# Recognition of BotR by a Helical Minibinder

A tyrosine stands on one of the helices of BotR, offering a partner both an aromatic face and a hydroxyl group. Around it lie hydrophobic side chains interspersed with lysine and arginine. BotR, a toxin-associated regulator from Clostridium, is the target here of an 81-residue minibinder. All structures and changes in binding are computational predictions, unconfirmed by measurement.

Target sequence (possibly a single domain): MNLTELIADSKANHKYFEIICSKYSKKINFLVKSFNIELYRNDLLLFLWQLIKKINSSDFKSEQALHSYINISLKNYCINLYNKYHKNNRITYNSLLTDIEIDKNFSYNTIDNSSLIFDDLIVNLSEKQKKIIIMRYKYCLTDYEIASSLHVSRQAVHKNRVAALNKLHKSLIS

Starting binder: SDDNEVEFYFLLEIIYDIYLLSQRSPSSSDDDDDDKFDGPMTRPELFSHFKQVRREFFPDESRSLSDEEWEDEFNDYFFNF

Here is the predicted structure of the unmutated complex.
């Protein structure tokens, strides 16, 4: 039974929604872990239910287009959940990092909120590159938010992030 | 334990961004004398990095994975819906 049929049938019988959830269970697990929103798994499942109820399958050119729409919608909702429930950490991090604290305290090992494995990975990056990688991947800030916090252009953030990723790539190869 | 799992997924995002950036052609702009990205990372190389990182974070679980389970986990993290 393809996804188009499952969605159509689920509007009459909720057991087909359980089948749809099973098809997306691995993606849901990946997303809630990736965005650190495990506590809000049920909110994501409710969103999926509401999304399936609203979808008109005839609006999509193919099963792959329908899958892509659902995946993009799930990812976007996870970003919204992250922003809603982790906003204080982002605001607090920006306040801590944007002014005197960032510039004086980048060697600031007092922020011990990660395993030594992550810290070992980034140890050979420049001070600015470490800030950008930490802000982008550990605190989930966008390049725009990082640029605002560091008072630099988005292009400068992107260039430094790409350079940092290239150094990390070379470390992974060795 | 929960922090270790979160860190694992942040590292996977870093590795995936490296993979995606390596698929882009080198810049032909005048600003290409900075840190250029090395040649493309292949899918087998991405898988090798995934396995290395997973073994570092979850060594006991990783020892018990079959070849099929490794492939399933890799595809779940990077490619499957």
């Amino acid at each position: 039974m393809n996804l188009t049929e499952l969605i159509a049938d689920s509007k009459a019988n909720h057991k087909y929604f359980e089948i749809i959830c099973s098809k997306y269970s691995k993606k849901i697990n990946f997303l809630v872990k990736s965005f650190n929103i495990e506590l809000y798994r049920n909110d994501l499942l409710l969103f999926l239910w509401q999304l399936i109820k609203k979808i008109n399958s005839s609006d999509f050119k193919s099963e792959q287009a329908l899958h892509s729409y659902i995946n993009i919608s799930l990812k976007n909702y996870c970003i919204n959940l992250y922003n809603k429930y982790h906003k204080n950490n982002r605001i607090t991090y920006n306040s801590l990092l944007t002014d005197i604290e960032i510039d004086k305290n980048f060697s600031y090992n007092t922020i011990d909120n990660s395993s030594l494995i992550f810290d070992d990975l980034i140890v050979n990056l420049s001070e600015k590159q470490k800030k950008i990688i930490i802000m982008r991947y550990k605190y989930c800030l966008t390049d725009y938010e990082i640029a605002s916090s560091l008072h630099v252009s988005r292009q400068a953030v992107h260039k430094n992030r790409v350079a940092a990723l290239n150094k990390l790539h070379k470390s992974l190869i060795s | 334990s929960d922090d270790n799992e979160v860190e694992f997924y942040f590292l996977l995002e870093i590795i995936y961004d490296i993979y995606l950036l390596s698929q882009r052609s080198p810049s032909s702009s005048d600003d290409d004398d900075d840190d250029k990205f090395d040649g493309p990372m292949t899918r087998p190389e991405l898988f090798s990095h995934f396995k290395q990182v997973r073994r570092e974070f979850f060594p006991d679980e990783s020892r018990s994975l079959s070849d099929e389970e490794w492939e399933d986990e890799f595809n779940d993290y990077f490619f499957n819906f």

The tyrosine is Tyr137. The binder's first helix sets Phe10, Ile14 and Asp17 against it, Glu7 and Leu11 against target Phe118, and Ile18 and Leu21 against the helix bearing target Leu165. From the binder's third helix, His49 and Phe57 reach target Leu172 and Ile117, respectively.

Each step modifies the best design so far, called the reference, and mutations are carried forward only when the variant replaces it.

## Step 1: D33P

With D33P, predicted association seems to hold. Neither aspartate nor proline at this position in the binder's second helix makes lasting contact with BotR. The binder moves, adding a hydrogen bond from its Glu7 to target Ser115 and a salt bridge from its Asp32 to target Lys159, without net benefit.

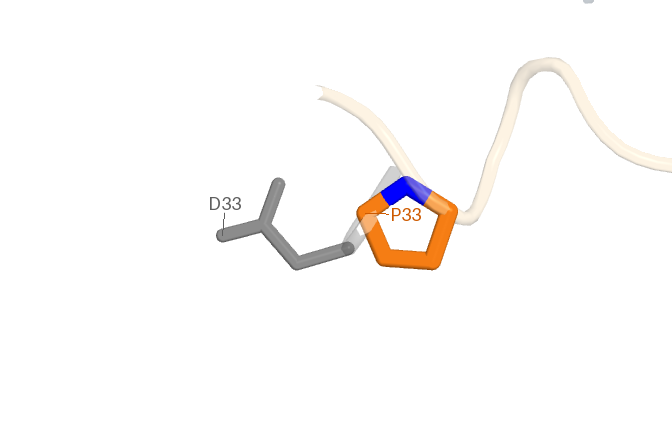
D33P, with the old side chain gray and the new one orange; target residues, blue in these close-ups, are too distant to appear. Dashes in these pictures mark polar contacts in a single prediction; some don't hold up in repeat predictions, and the text doesn't count them.

## Step 2: E5W

E5W is computed to be a probably neutral change. The glutamate, early in the first helix, has no steady partner, and tryptophan only grazes target Ser34 as the binder resettles. The large ring apparently finds little surface to cover.

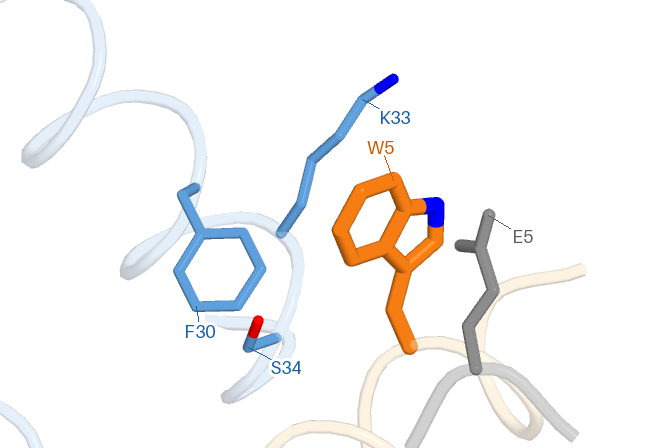
E5W near target Phe30, Lys33 and Ser34.

## Step 3: D17I

Predicted affinity for the D17I variant falls sharply. Binder Asp17 lies against target Tyr137, hydrogen-bonds to it and forms a salt bridge with target Arg161. Isoleucine can supply neither polar interaction, which plausibly explains why no reliable complex emerges.

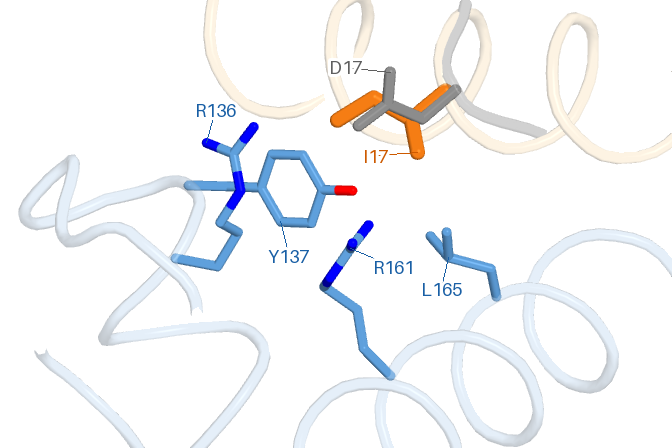
D17I, laid onto the earlier pose, beside target Tyr137 and Arg161.

## Step 4: L21A

Carrying L21A, the binder is expected to bind much as before. The leucine rests on target Val162 and Leu165, whereas alanine, in an adjusted pose, only brushes Leu165. This hydrophobic contact seems dispensable.

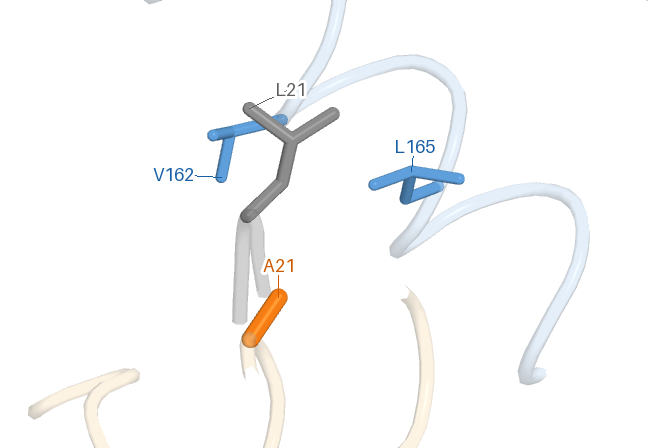
L21A opposite target Val162 and Leu165.

## Step 5: E7D and I14F

Against the reference, the E7D/I14F variant ranks far lower for predicted binding. Binder Glu7 and Ile14 originally contact target Phe118 and Tyr137, respectively; the variant cannot be placed with confidence. A rigid ring may crowd the middle of the interface, but the shortened acid could also be responsible.

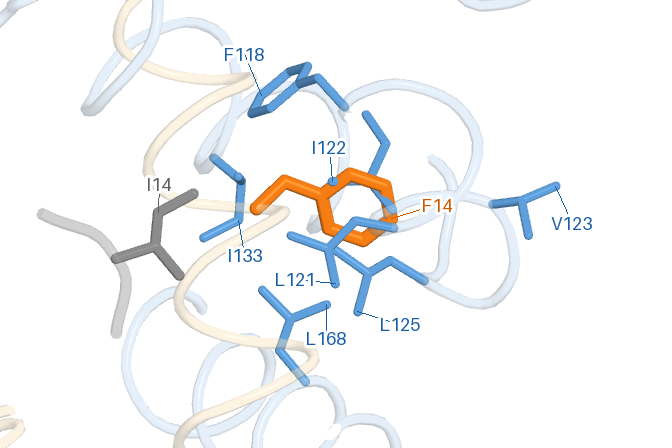
I14F, laid onto the earlier pose, among target residues including Phe118, Leu121 and Ile133.

## Step 6: N4Q and D17F

With N4Q and D17F, modelled association deteriorates severely. Binder Asn4 only skims target Ser115, while Asp17 holds the polar links to Tyr137 and Arg161. Again no dependable pose results. N4Q is not tested alone, but the parallel with D17I points to the lost carboxylate.

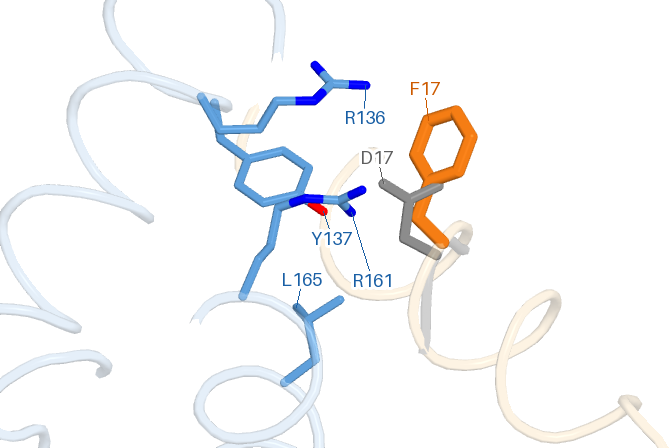
D17F, laid onto the earlier pose, beside target Tyr137 and Arg161.

## Step 7: E5F and E13S

E5F with E13S is predicted to be about neutral. Phenylalanine, like tryptophan before it, merely grazes target Ser34. Serine retains the faint contact of binder Glu13 with Tyr137 and adds an equally faint one with target Asn76. Both positions seem peripheral in this pose.

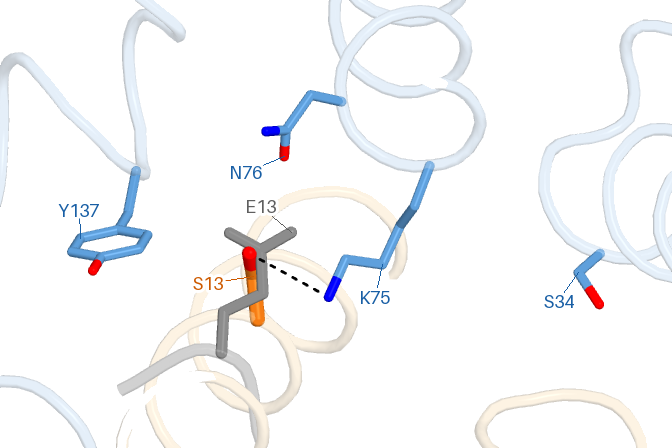
E13S with target Ser34, Lys75, Asn76 and Tyr137.

## Step 8: Q52N

Predicted affinity for Q52N stays about the same. The mutation shortens an amide side chain in the third helix, and neither version engages BotR consistently.

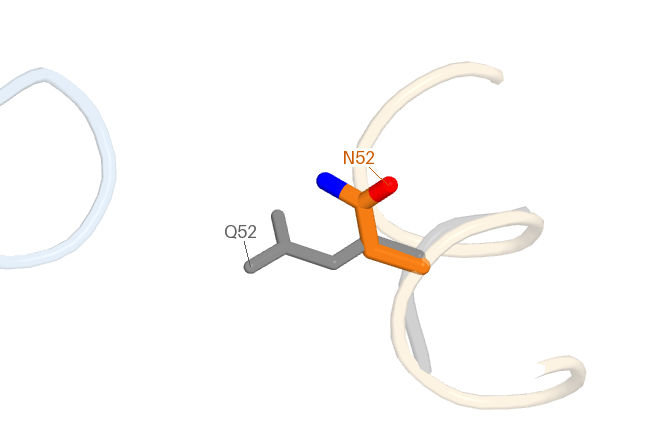
Q52N, with no target residue near enough to draw.

## Step 9: E56G

The E56G binder is expected to bind about as readily as the reference. Glutamate and glycine alike make only glancing contact with target Ile117. Although the binder repositions, there is apparently little here to lose.

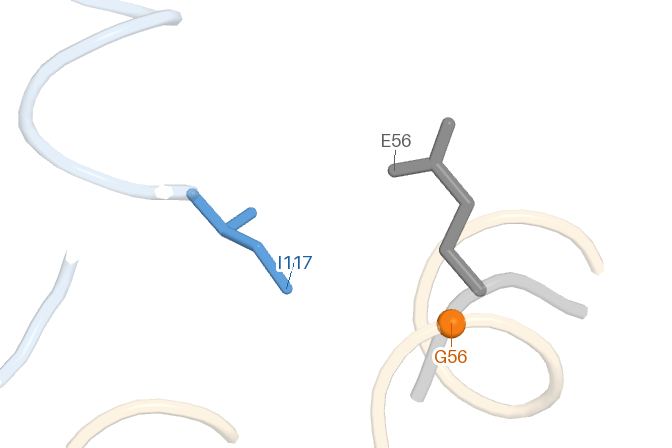
E56G next to target Ile117.

## Step 10: I18V

The I18V variant ranks higher for predicted binding and becomes the reference. Isoleucine contacts target Leu165, Leu168 and His169; valine keeps Leu165 and His169 but exchanges Leu168 for Leu172. Removing one methylene preserves a branched, hydrophobic side chain and may let the first helix seat more comfortably, consistent with its altered pose.

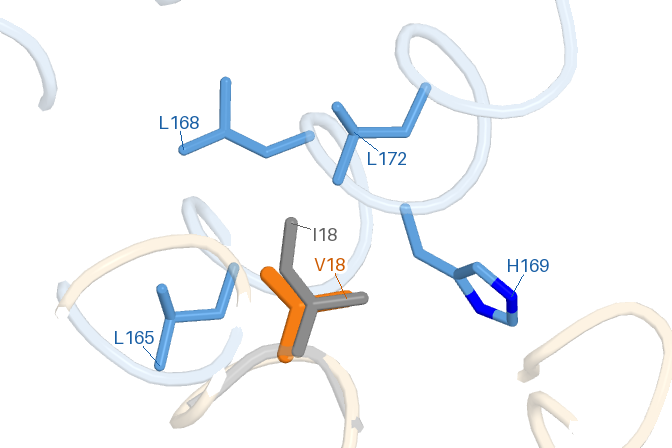
I18V among target Leu165, Leu168, His169 and Leu172.

## Step 11: S22T

With S22T, predicted association weakens. Serine, one turn beyond binder Val18, scarcely reaches target His169, while threonine presses against it. The binder shifts and gains contacts elsewhere, with target Phe30, Ser34 and His67. These additions do not explain the decline; the extra methyl may disturb the seating of the helix.

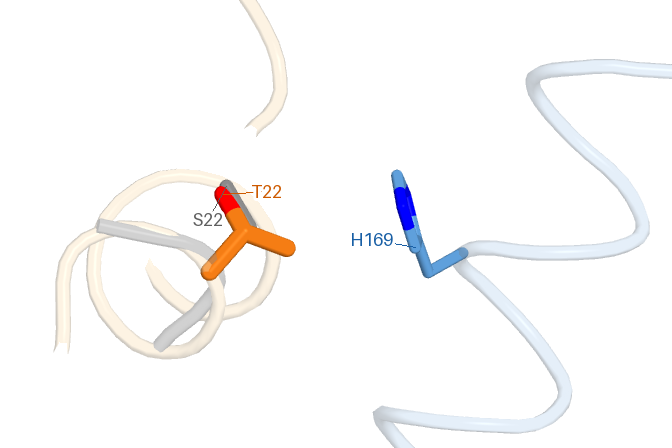
S22T beside target His169.

## Step 12: E7M and F10L

E7M with F10L gives what is computed to be a much poorer binder. In this reference, Glu7 contacts target Ser114 and Ser115 and hydrogen-bonds to the latter's side chain and backbone. Methionine gives up those bonds and lies on Phe118 as the pose changes. Leucine keeps the partners of binder Phe10 (Phe118, Tyr137 and Lys138) but offers less surface and no aromatic ring. This step alone cannot apportion the loss.

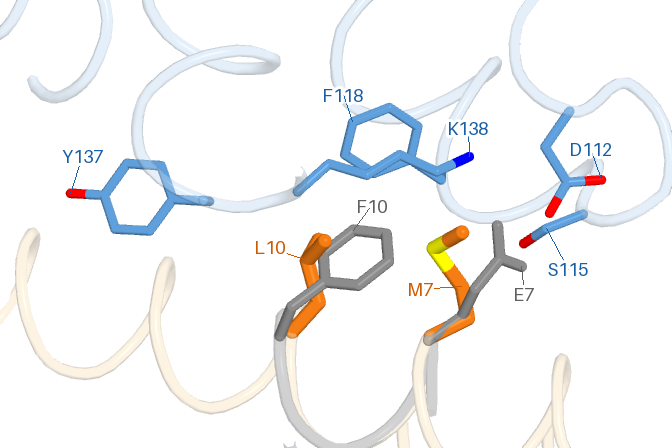
E7M and F10L with target Ser115, Phe118, Tyr137 and Lys138.

## Step 13: H49L and F57Y

Predicted affinity rises with H49L and F57Y, and the pair enters the reference. Leucine takes over the histidine's contact with target Leu172, a natural hydrophobic match. Tyrosine keeps the phenylalanine's contact with target Ile117, though not with Ser115, in a shifted pose. Either mutation in this third helix, or both, may supply the gain.

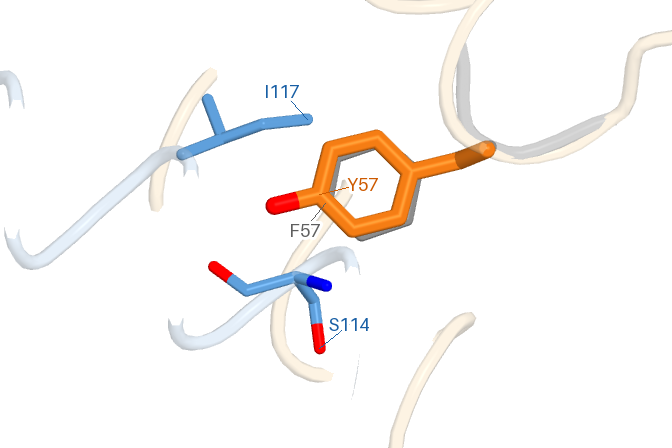
F57Y near target Ser114 and Ile117.

## Step 14: Y57V

The Y57V binder is expected to bind far less readily. Valine still reaches target Ile117, but the binder moves, its Val18 leaving target Leu172 and its Met41 meeting target His169. A large aromatic side chain at position 57 may be needed to brace the whole arrangement.

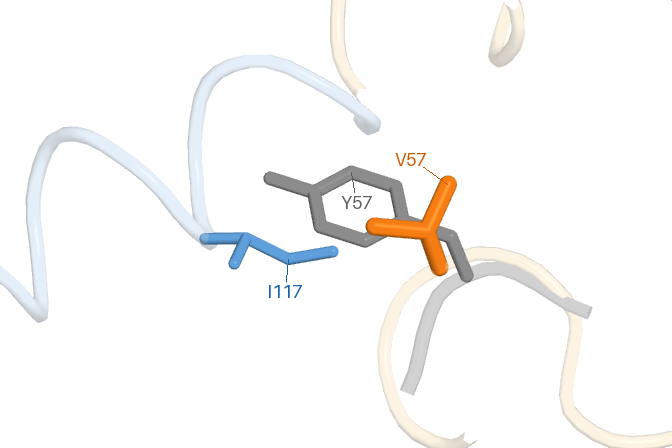
Y57V against target Ile117.

## Step 15: E7M

Tested alone, E7M ranks higher for predicted binding and joins the reference. Glutamate now contacts target Ser114 and Phe118, without the earlier hydrogen bonds. Methionine keeps Phe118, whose ring should suit a flexible, nonpolar neighbor. As the binder resettles, its Glu5 forms a salt bridge with target Lys33, Val6 meets the same lysine, and Phe10 reaches target Ile133. Binder Ile14 and Tyr57 lose Phe118 and Ile117, respectively.

The result casts suspicion on F10L in step 12, although the reference has changed in between.

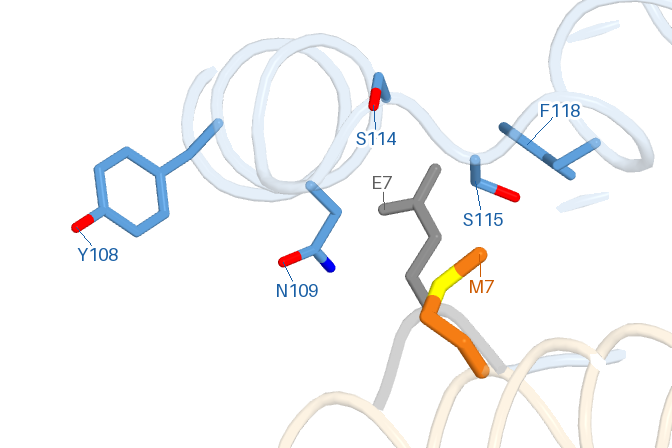
E7M near target Ser114, Ser115 and Phe118.

## Step 16: D34E

With D34E, modelled association is essentially unchanged. This position in the second helix keeps its charge, and neither acid has a steady partner on BotR.

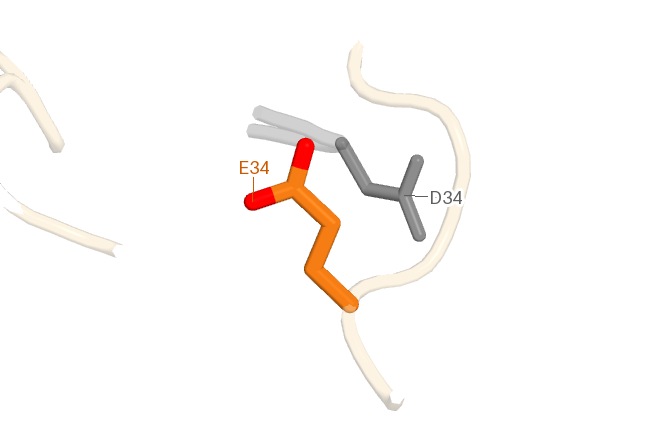
D34E, with no target residue within drawing distance.

## Step 17: D3E and E56G

D3E with E56G is predicted to give a weaker binder. Position 3, previously free, now brushes target Lys138. Binder Glu56 has by this stage acquired a hydrogen bond to the backbone of target Leu116 and rests on Ile117; glycine leaves only faint contacts. The pose changes, and binder Phe10, Glu13 and Ile15 lose target Ile133, Tyr137 and Leu172, respectively.

D3E may contribute, but the contrast with step 9 suggests that Glu56 matters once it has a bond to lose.

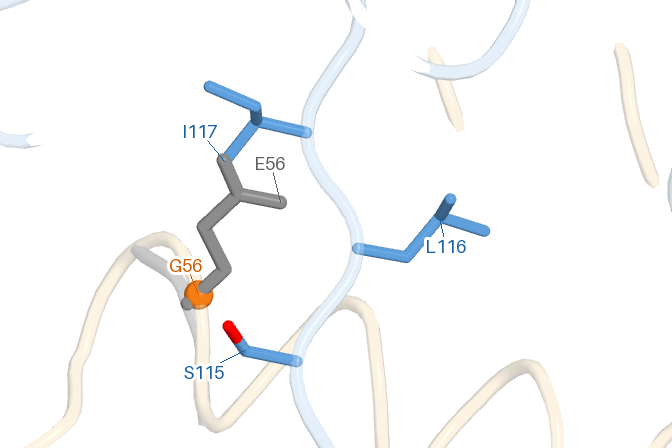
E56G beside target Ser115, Leu116 and Ile117.

## The resulting design

The best design is that of step 15, combining E7M, I18V, H49L and F57Y. It is predicted to bind far better than the starting sequence, with a confidently modelled interface.

Final binder: SDDNEVMFYFLLEIIYDVYLLSQRSPSSSDDDDDDKFDGPMTRPELFSLFKQVRREYFPDESRSLSDEEWEDEFNDYFFNF

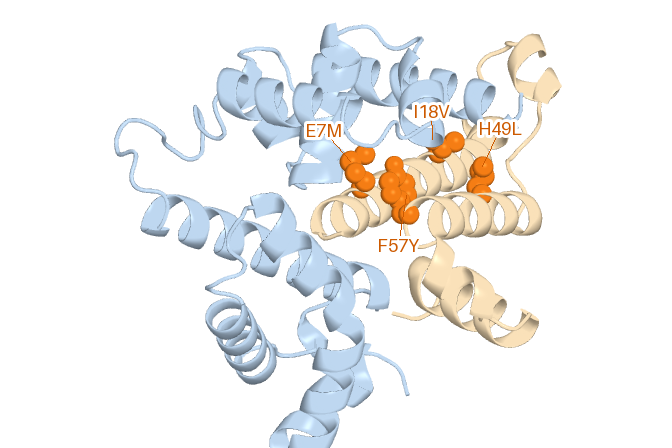
The final complex, with BotR pale blue, the binder pale orange and the side chains that differ from the start as orange spheres.

## What BotR asks of a binder

The predictions favor a hydrophobic first-helix face with a polar anchor: Asp17, paired with target Tyr137 and Arg161. Beside it, binder Phe10 spans target Phe118, Ile133, Ile134, Tyr137 and Lys138, supported by aliphatic Ile14. Methionine at position 7 and leucine at 11 cover Phe118, and a compact valine at 18 fits against Leu165, His169 and Leu172.

On the third helix, the favored design has Leu49 against target Leu172, Glu56 bonded to the Leu116 backbone, and an aromatic residue at 57, where tyrosine finally hydrogen-bonds to Ser115. Binder Asp2 and Glu5 add salt bridges to target Lys33. Positions 21, 33, 34 and 52 tolerate the mutations tried, at the stages tested.

The predictions disfavor a hydrophobic residue at 17, threonine at 22 and valine at 57. On less certain evidence from paired mutations, they also discourage shrinking Phe10, enlarging Ile14 or removing the Glu56 side chain once it is engaged.